# Designing a minibinder for a *Plectus sambesii* CARD protein

The target was a CARD domain-containing protein from *Plectus sambesii*.

Target sequence: MPLDETLKRSLDESRKDICADLNMNELVNQYLHDLLSPDEVSDIKDARGSDKTQMFFIAVKKNIRRIITFMIGLKETHHEDRFHYFCTKEFCDKLVSVLDKP

Starting binder: MSEVDREAEEFLAAGPGPRDLQRVWREIKREFPNAPLQLRVYLAALRFMVRKSRSPRSRRRWAREYIRARRRVERADRAAQ

Predicted starting complex, target first:
Amino acid sequence: MPLDETLKRSLDESRKDICADLNMNELVNQYLHDLLSPDEVSDIKDARGSDKTQMFFIAVKKNIRRIITFMIGLKETHHEDRFHYFCTKEFCDKLVSVLDKP
Amino acid sequence: MSEVDREAEEFLAAGPGPRDLQRVWREIKREFPNAPLQLRVYLAALRFMVRKSRSPRSRRRWAREYIRARRRVERADRAAQ
């Protein structure tokens, strides 16, 4: 299921706030690796700095299953403030518009 | 064994639910039509985590989290009727 452009824009606008100081290797290893391709996993782990953040976020945005899993990973790694972004009515409305599509 | 643990084991014993996240979402909408949107989205996410878990330990962990969240959604749904 491809993402709605409105959802993608909302995520892009918040990327810096959501991804600041995340342990992206932990999120990949513990939560996302079974949803990511082996190449995506390797590329994210090898990347550094802003390139790593961009690769990670591009991979997460590819489908709703990855976004949902990322949301859960944030809660489980004690990033409640970032998890709360996904719990707003504004964000949930956009997410549900994707889930409600045939 | 706690009540949550018992309910989680019963949930797991009932067999795998839908693999498709959209179908999980439709079922939750039907079950809890009056509950707040954010609680239902979170419940769907937890049910998805149970379905994708590969180890029995991980599956039991997520099933327990699902049962806890489901209880909150049920309460909120009843309160909003």

Every structure and binding effect described here was computed rather than measured.

## The helical contact face

In round 1, R19H+L21A severely impaired predicted binding relative to the starting design, the first parent. Binder Leu21 had packed against target Ile64 and Leu99, whereas loop residue Arg19 had no steady partner. Alanine may have been too short to fill this hydrophobic site, but the variant could not be placed reliably on the target, and neither change was tested alone.

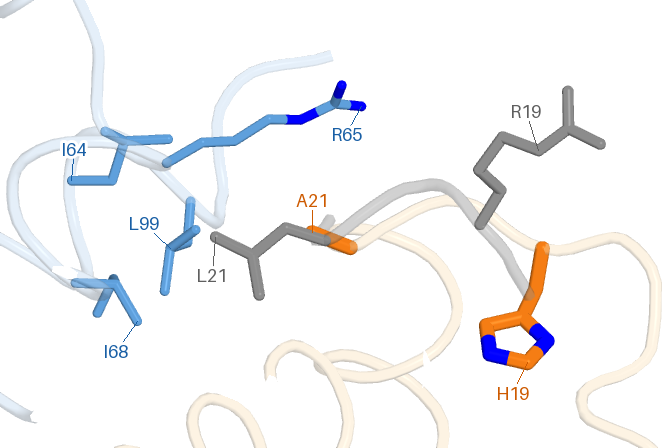
R19H+L21A overlaid on the parent's pose near target Ile64 and Leu99, with old side chains gray, new ones orange and target residues blue. Each close-up shows one of several predicted models, with close polar atoms joined by dashes; some don't hold up in repeat predictions, and the text doesn't count them.

In round 2, K29A+F48Y seemed to leave predicted affinity far lower, with no dependable bound model. Alanine could not replace the salt bridge from binder Lys29 to target Asp100, and tyrosine added a hydroxyl where Phe48 had rested against target Arg65. Either could have been costly.

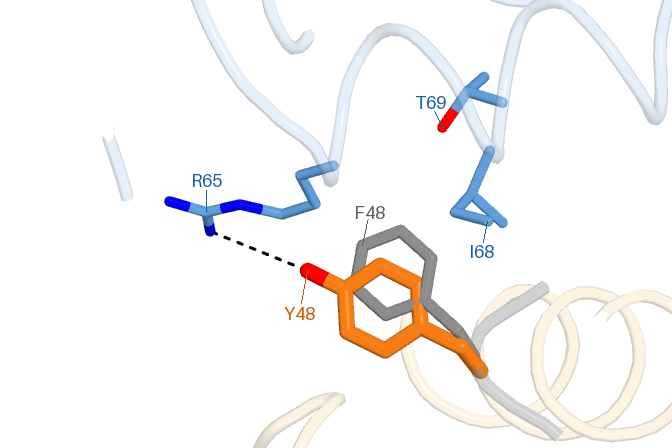
F48Y beside target Arg65, Ile68 and Thr69.

The round 3 binder, with Y42F+R61A, was predicted to fall far short of the parent. Its placement was uncertain. Phenylalanine removed the hydroxyl from a ring that had touched target Ile72, Lys75 and Phe83, while alanine removed the charge that had paired helix 4 with target Glu76.

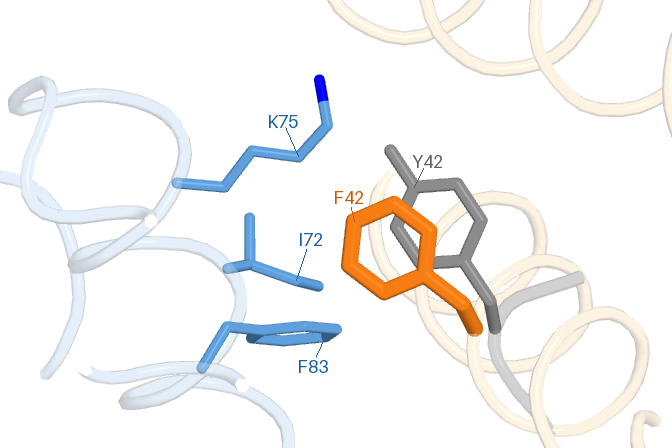
Y42F beside target Ile72, Lys75 and Phe83.

Swapped into the parent in round 4, L46M+M49F sharply weakened modelled binding. On binder helix 3, Leu46 had grazed target Ile72 and Met49 had packed against it. The new Met46 reached target Phe83, and Phe49 met Met71, Ile72 and Phe83. However, the binder shifted: although its Gln38 gained a hydrogen bond to the target Cys87 backbone, Leu21 lost target Ile64, and Tyr42 lost Ile72 and Lys75. New hydrophobic packing apparently came at the expense of the existing fit.

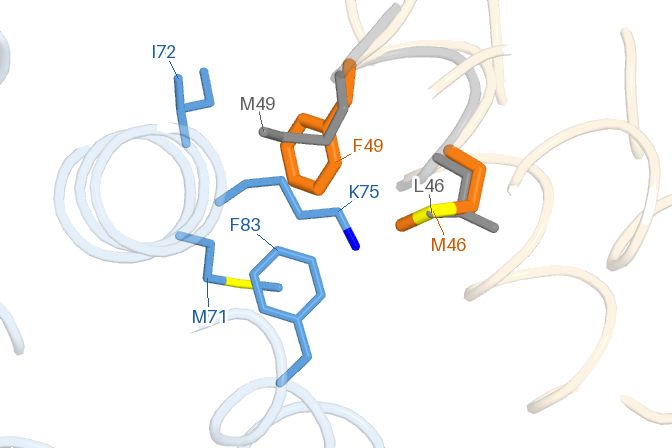
L46M+M49F near target Met71, Ile72 and Phe83, with the parent overlaid on the new pose.

Computed affinity came out much lower with D20N+R61L in round 5, and no convincing complex emerged. Binder loop residue Asp20 had made no lasting contact, but leucine could not keep Arg61's salt bridge to target Glu76. This echoed round 3, suggesting that the bridge mattered without isolating it.

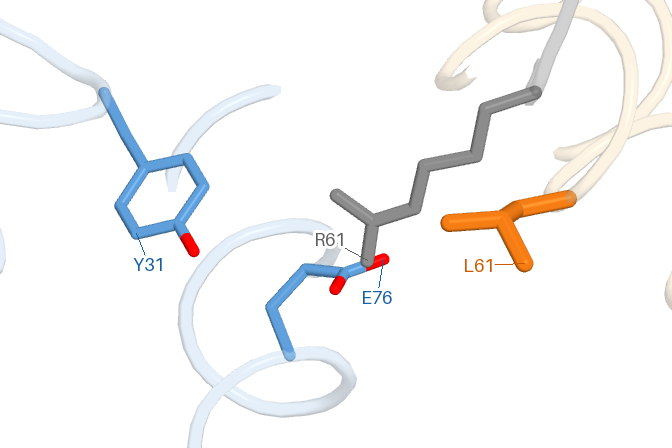
R61L beside target Tyr31 and Glu76.

## Helix 2 and the target's C-terminal end

The binder with Q22Y+Q38G greatly underperformed the parent in the round 6 prediction. Its Gln22 had hydrogen-bonded to the backbone of target Leu99 and Lys101, and Gln38 had lain against target Cys87, Lys89 and Cys92. Glycine removed that side chain and may have loosened helix 3, though the new contacts could not be established.

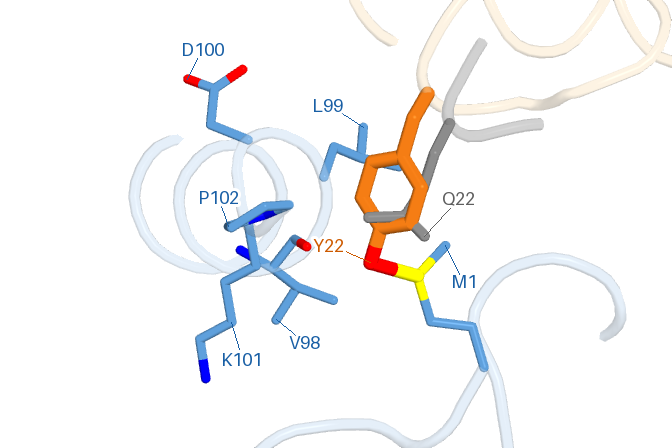
Q22Y beside target Leu99 and Lys101.

Introduced in round 7, Q22T+K29R badly impaired predicted binding and left the docking uncertain. Threonine was perhaps too short to reach the target backbone, and its branched side chain suits helices poorly. Arginine kept the charge facing target Asp100, but with a different length and geometry.

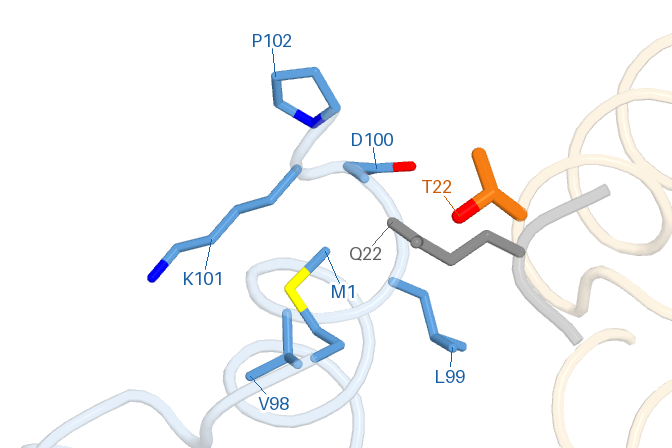
Q22T overlaid on the parent's pose near target Leu99, Asp100 and Lys101.

In round 8, L21Y+Q22M appeared to leave computed affinity far lower, again without a trustworthy complex. Tyrosine may have crowded the site that binder Leu21 occupied against target Ile64 and Leu99, and methionine lacked the amide through which Gln22 had bonded to the target backbone.

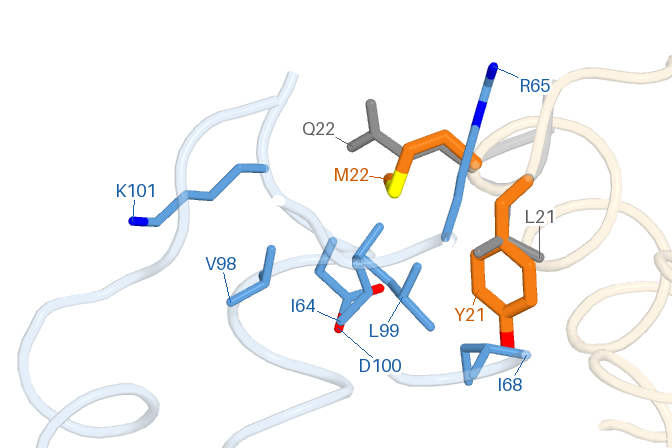
L21Y+Q22M overlaid on the parent's pose near target Ile64, Leu99 and Lys101.

## Helices 3 and 4 and their neighbours

The round 9 binder, with L39D+W62F, was predicted to outbind the parent and became the new parent. Binder position 39 had no steady target contact before or after, and Phe62 kept tryptophan's packing against target Ile72 and Glu76. The gains lay elsewhere: binder Leu21, Met49 and Lys52 reached target Ile68, Thr69 and Leu35, respectively. The smaller ring may have let the surfaces settle together, but the contacts did not show which change was responsible.

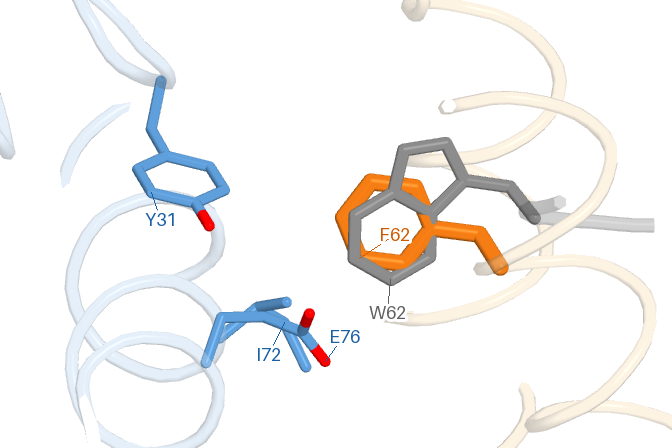
W62F beside target Tyr31, Ile72 and Glu76.

Placed in this parent in round 10, Y42E+K52E greatly weakened predicted binding, leaving no credible bound arrangement. Binder Lys52 had formed a salt bridge with target Asp34 and a hydrogen bond to the Tyr31 backbone. Glutamate there could have repelled Asp34, while glutamate at 42 replaced an aromatic ring with a charge beside hydrophobic target Phe83 and Ile72.

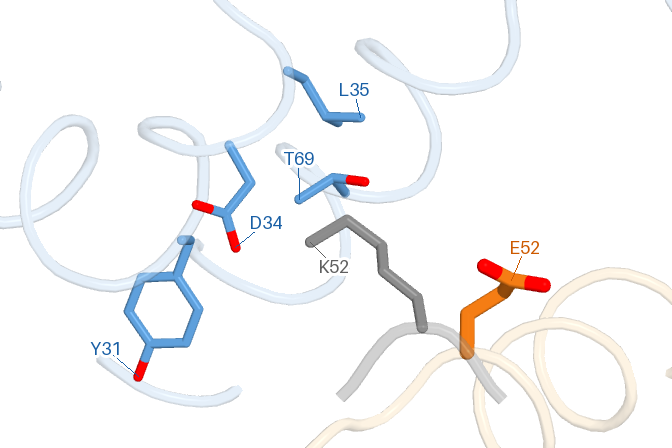
K52E beside target Tyr31, Asp34 and Leu35.

Modelled affinity also fell steeply with Q38I+V41M in round 11. Both original helix 3 residues had touched target Cys92, and Gln38 had also met Lys89. A branched isoleucine and a longer methionine may have fitted this patch poorly, although the model was too uncertain to show it.

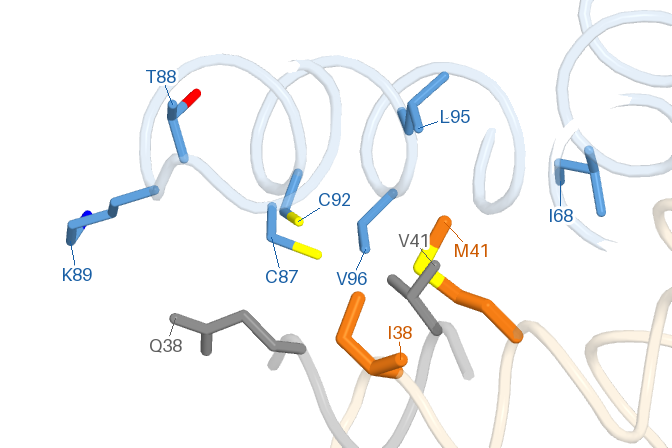
Q38I+V41M beside target Lys89 and Cys92.

In round 12, the binder with W25M+V41A trailed far behind the parent in predicted binding and could not be positioned with confidence. Trp25, on helix 2, had covered target Val96 and Leu99 while hydrogen-bonding to Asp100. Methionine offered neither the broad ring nor its NH donor, and Ala41 presented less surface to target Cys92.

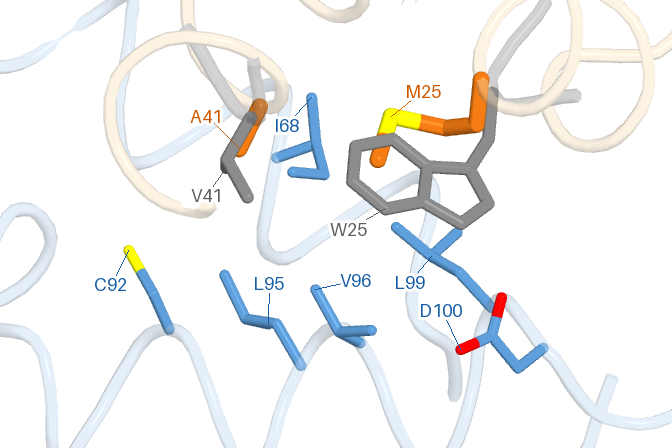
W25M+V41A overlaid on the parent's pose near target Cys92, Val96 and Asp100.

Built into the parent in round 13, L37M+Y42H severely reduced computed binding, and the complex was unresolved. Binder Leu37 had packed against target Cys92, Asp93 and Val96, and methionine kept that position hydrophobic. Histidine offered target Ile72 and Phe83 a smaller, more polar ring. Every replacement of Tyr42 had accompanied a large loss, though always alongside another change.

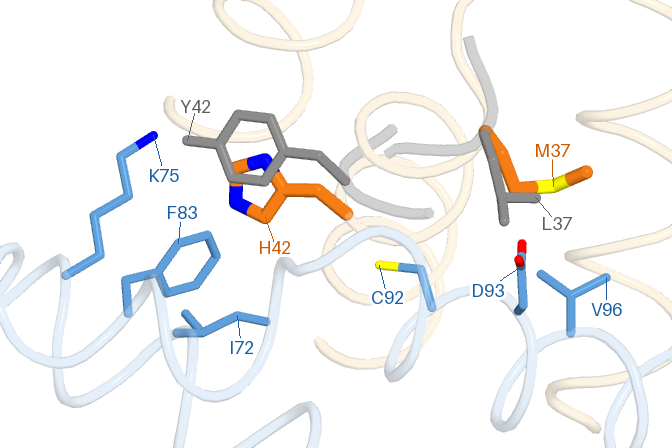
L37M+Y42H beside target Ile72, Phe83, Cys92 and Val96.

In round 14, L37V+K52P left predicted affinity higher, and this variant became the parent. Binder Val37 kept target Cys92 but traded Asp93 and Val96 for Lys89. Pro52 gave up all of lysine's contacts, yet neighbouring Arg51 took over the salt bridge to target Asp34 and the packing against Leu35. Binder Leu46 also settled onto target Ile72, while Gln22 lost its packing against Leu99. Proline restricts the backbone and may have reshaped the loop favourably, though it was not tested alone.

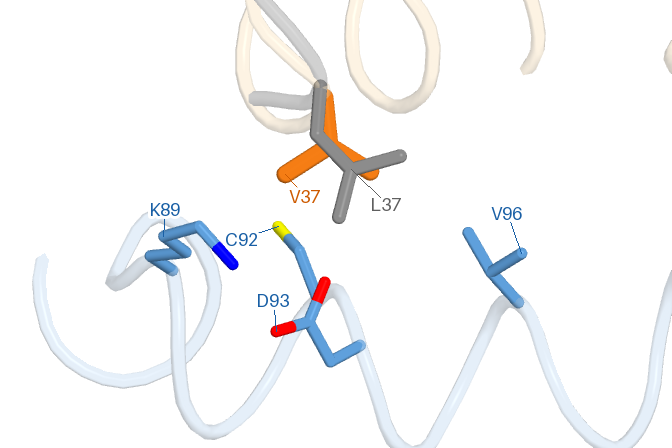
L37V beside target Lys89, Cys92, Asp93 and Val96.

## The hydrophobic surface and its edges

The round 15 binder, with L21F+S53V, was predicted to bind far more weakly than the parent. Phe21 retained target Ile64, Ile68 and Leu99 but lost leucine's contacts with Met1 and Arg65. In the loop, valine lacked the hydroxyl through which Ser53 could bond to target Asp34. Binder Tyr42 and Leu46 both lost target Ile72, and Val37 exchanged Lys89 for Val96, while Gln22 regained its packing against Leu99. The disturbance thus seemed to spread across the interface.

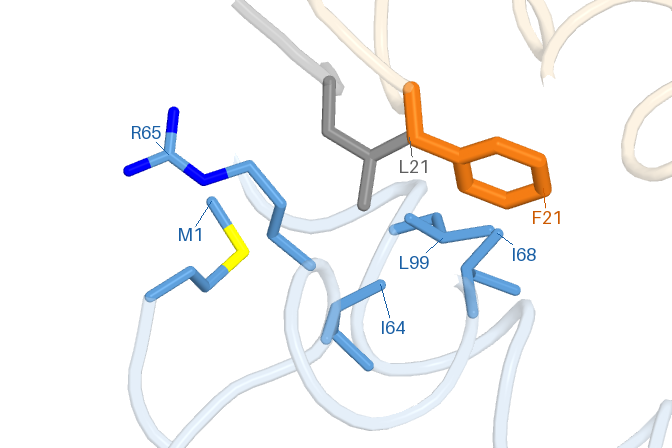
L21F beside target Met1, Ile64, Arg65, Ile68 and Leu99.

Swapped into the parent in round 16, Q22Y+V37L scarcely altered predicted binding and was not kept. Binder Tyr22 replaced glutamine's backbone hydrogen bonds with packing against target Ile64 and Leu99, and Leu37 recovered its earlier contacts. Packing may have compensated for the lost bonds. Tolerance of Q22Y here cast suspicion on Q38G in round 6, although the parents differed.

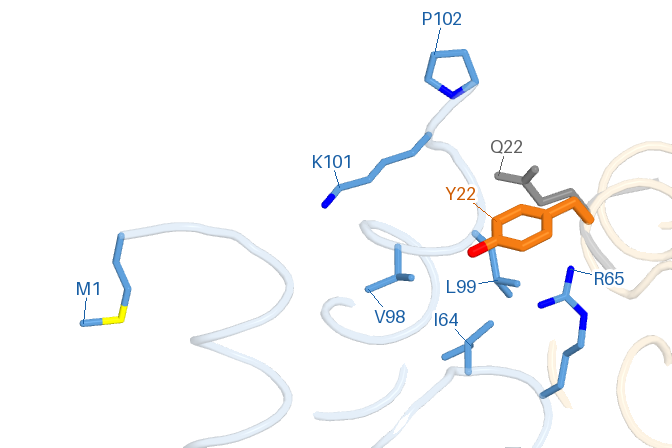
Q22Y beside target Ile64, Leu99 and Lys101.

In round 17, V37E+A45Y seemed to leave computed affinity far lower, with no reliable placement. Binder Ala45 had sat against target Ile72, probably leaving little room for tyrosine. Glu37 brought a charge to a position where valine had packed against target Lys89 and Cys92, close to acidic Asp93.

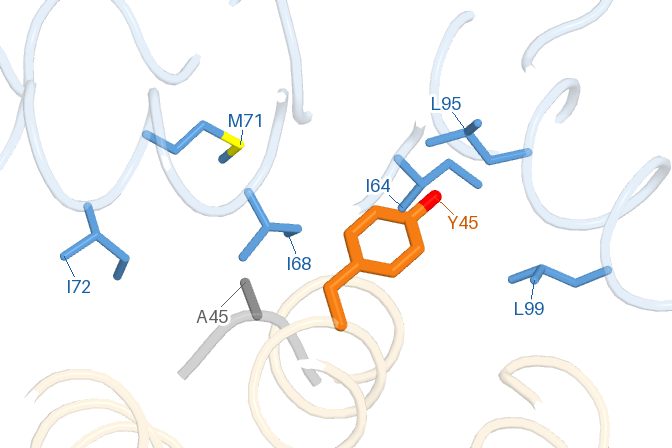
A45Y beside target Ile68, Met71, Ile72 and Leu95.

## The whole interface

The best design came from round 14 and carried L37V+L39D+K52P+W62F. It was predicted to bind far better than the starting binder, through a confidently modelled interface.

Final binder: MSEVDREAEEFLAAGPGPRDLQRVWREIKREFPNAPVQDRVYLAALRFMVRPSRSPRSRRRFAREYIRARRRVERADRAAQ

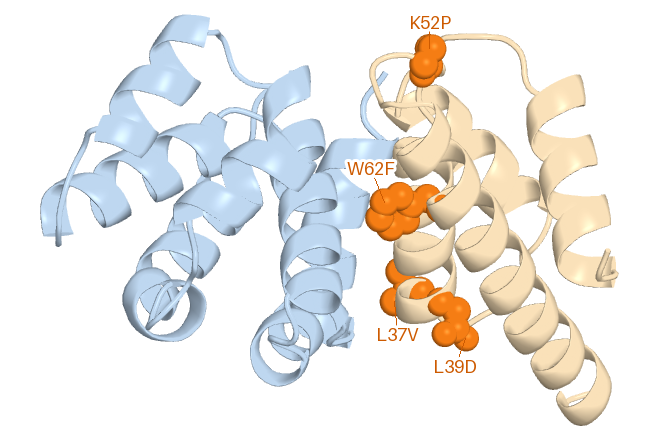
The final complex, with the target pale blue, the binder pale orange and changed side chains as orange spheres.

The predictions favoured a closely fitted hydrophobic face, although paired changes made each residue's role an inference. On helix 2, this meant an aliphatic Leu21 against target Ile64, Ile68 and Leu99, and a broad Trp25 over Val96 and Leu99. Around target Ile72, it meant aromatic Tyr42 and Phe62, small Ala45, and nonpolar Leu46 and Met49. Near target Cys92, it meant valine or leucine at 37, with Gln38 and Val41.

Around that face, the predictions favoured positive partners for the target's acids: binder Lys29 for Asp100, Arg61 for Glu76, and Arg51 and Arg54 for Asp34, in a loop that also held Pro52 and hydrogen-bonding Ser53. Position 22 accepted glutamine or, in one setting, tyrosine. The predictions disfavoured designs that removed the salt bridges, replaced Tyr42 or Trp25, or put aromatic bulk at positions 21, 45 or 49.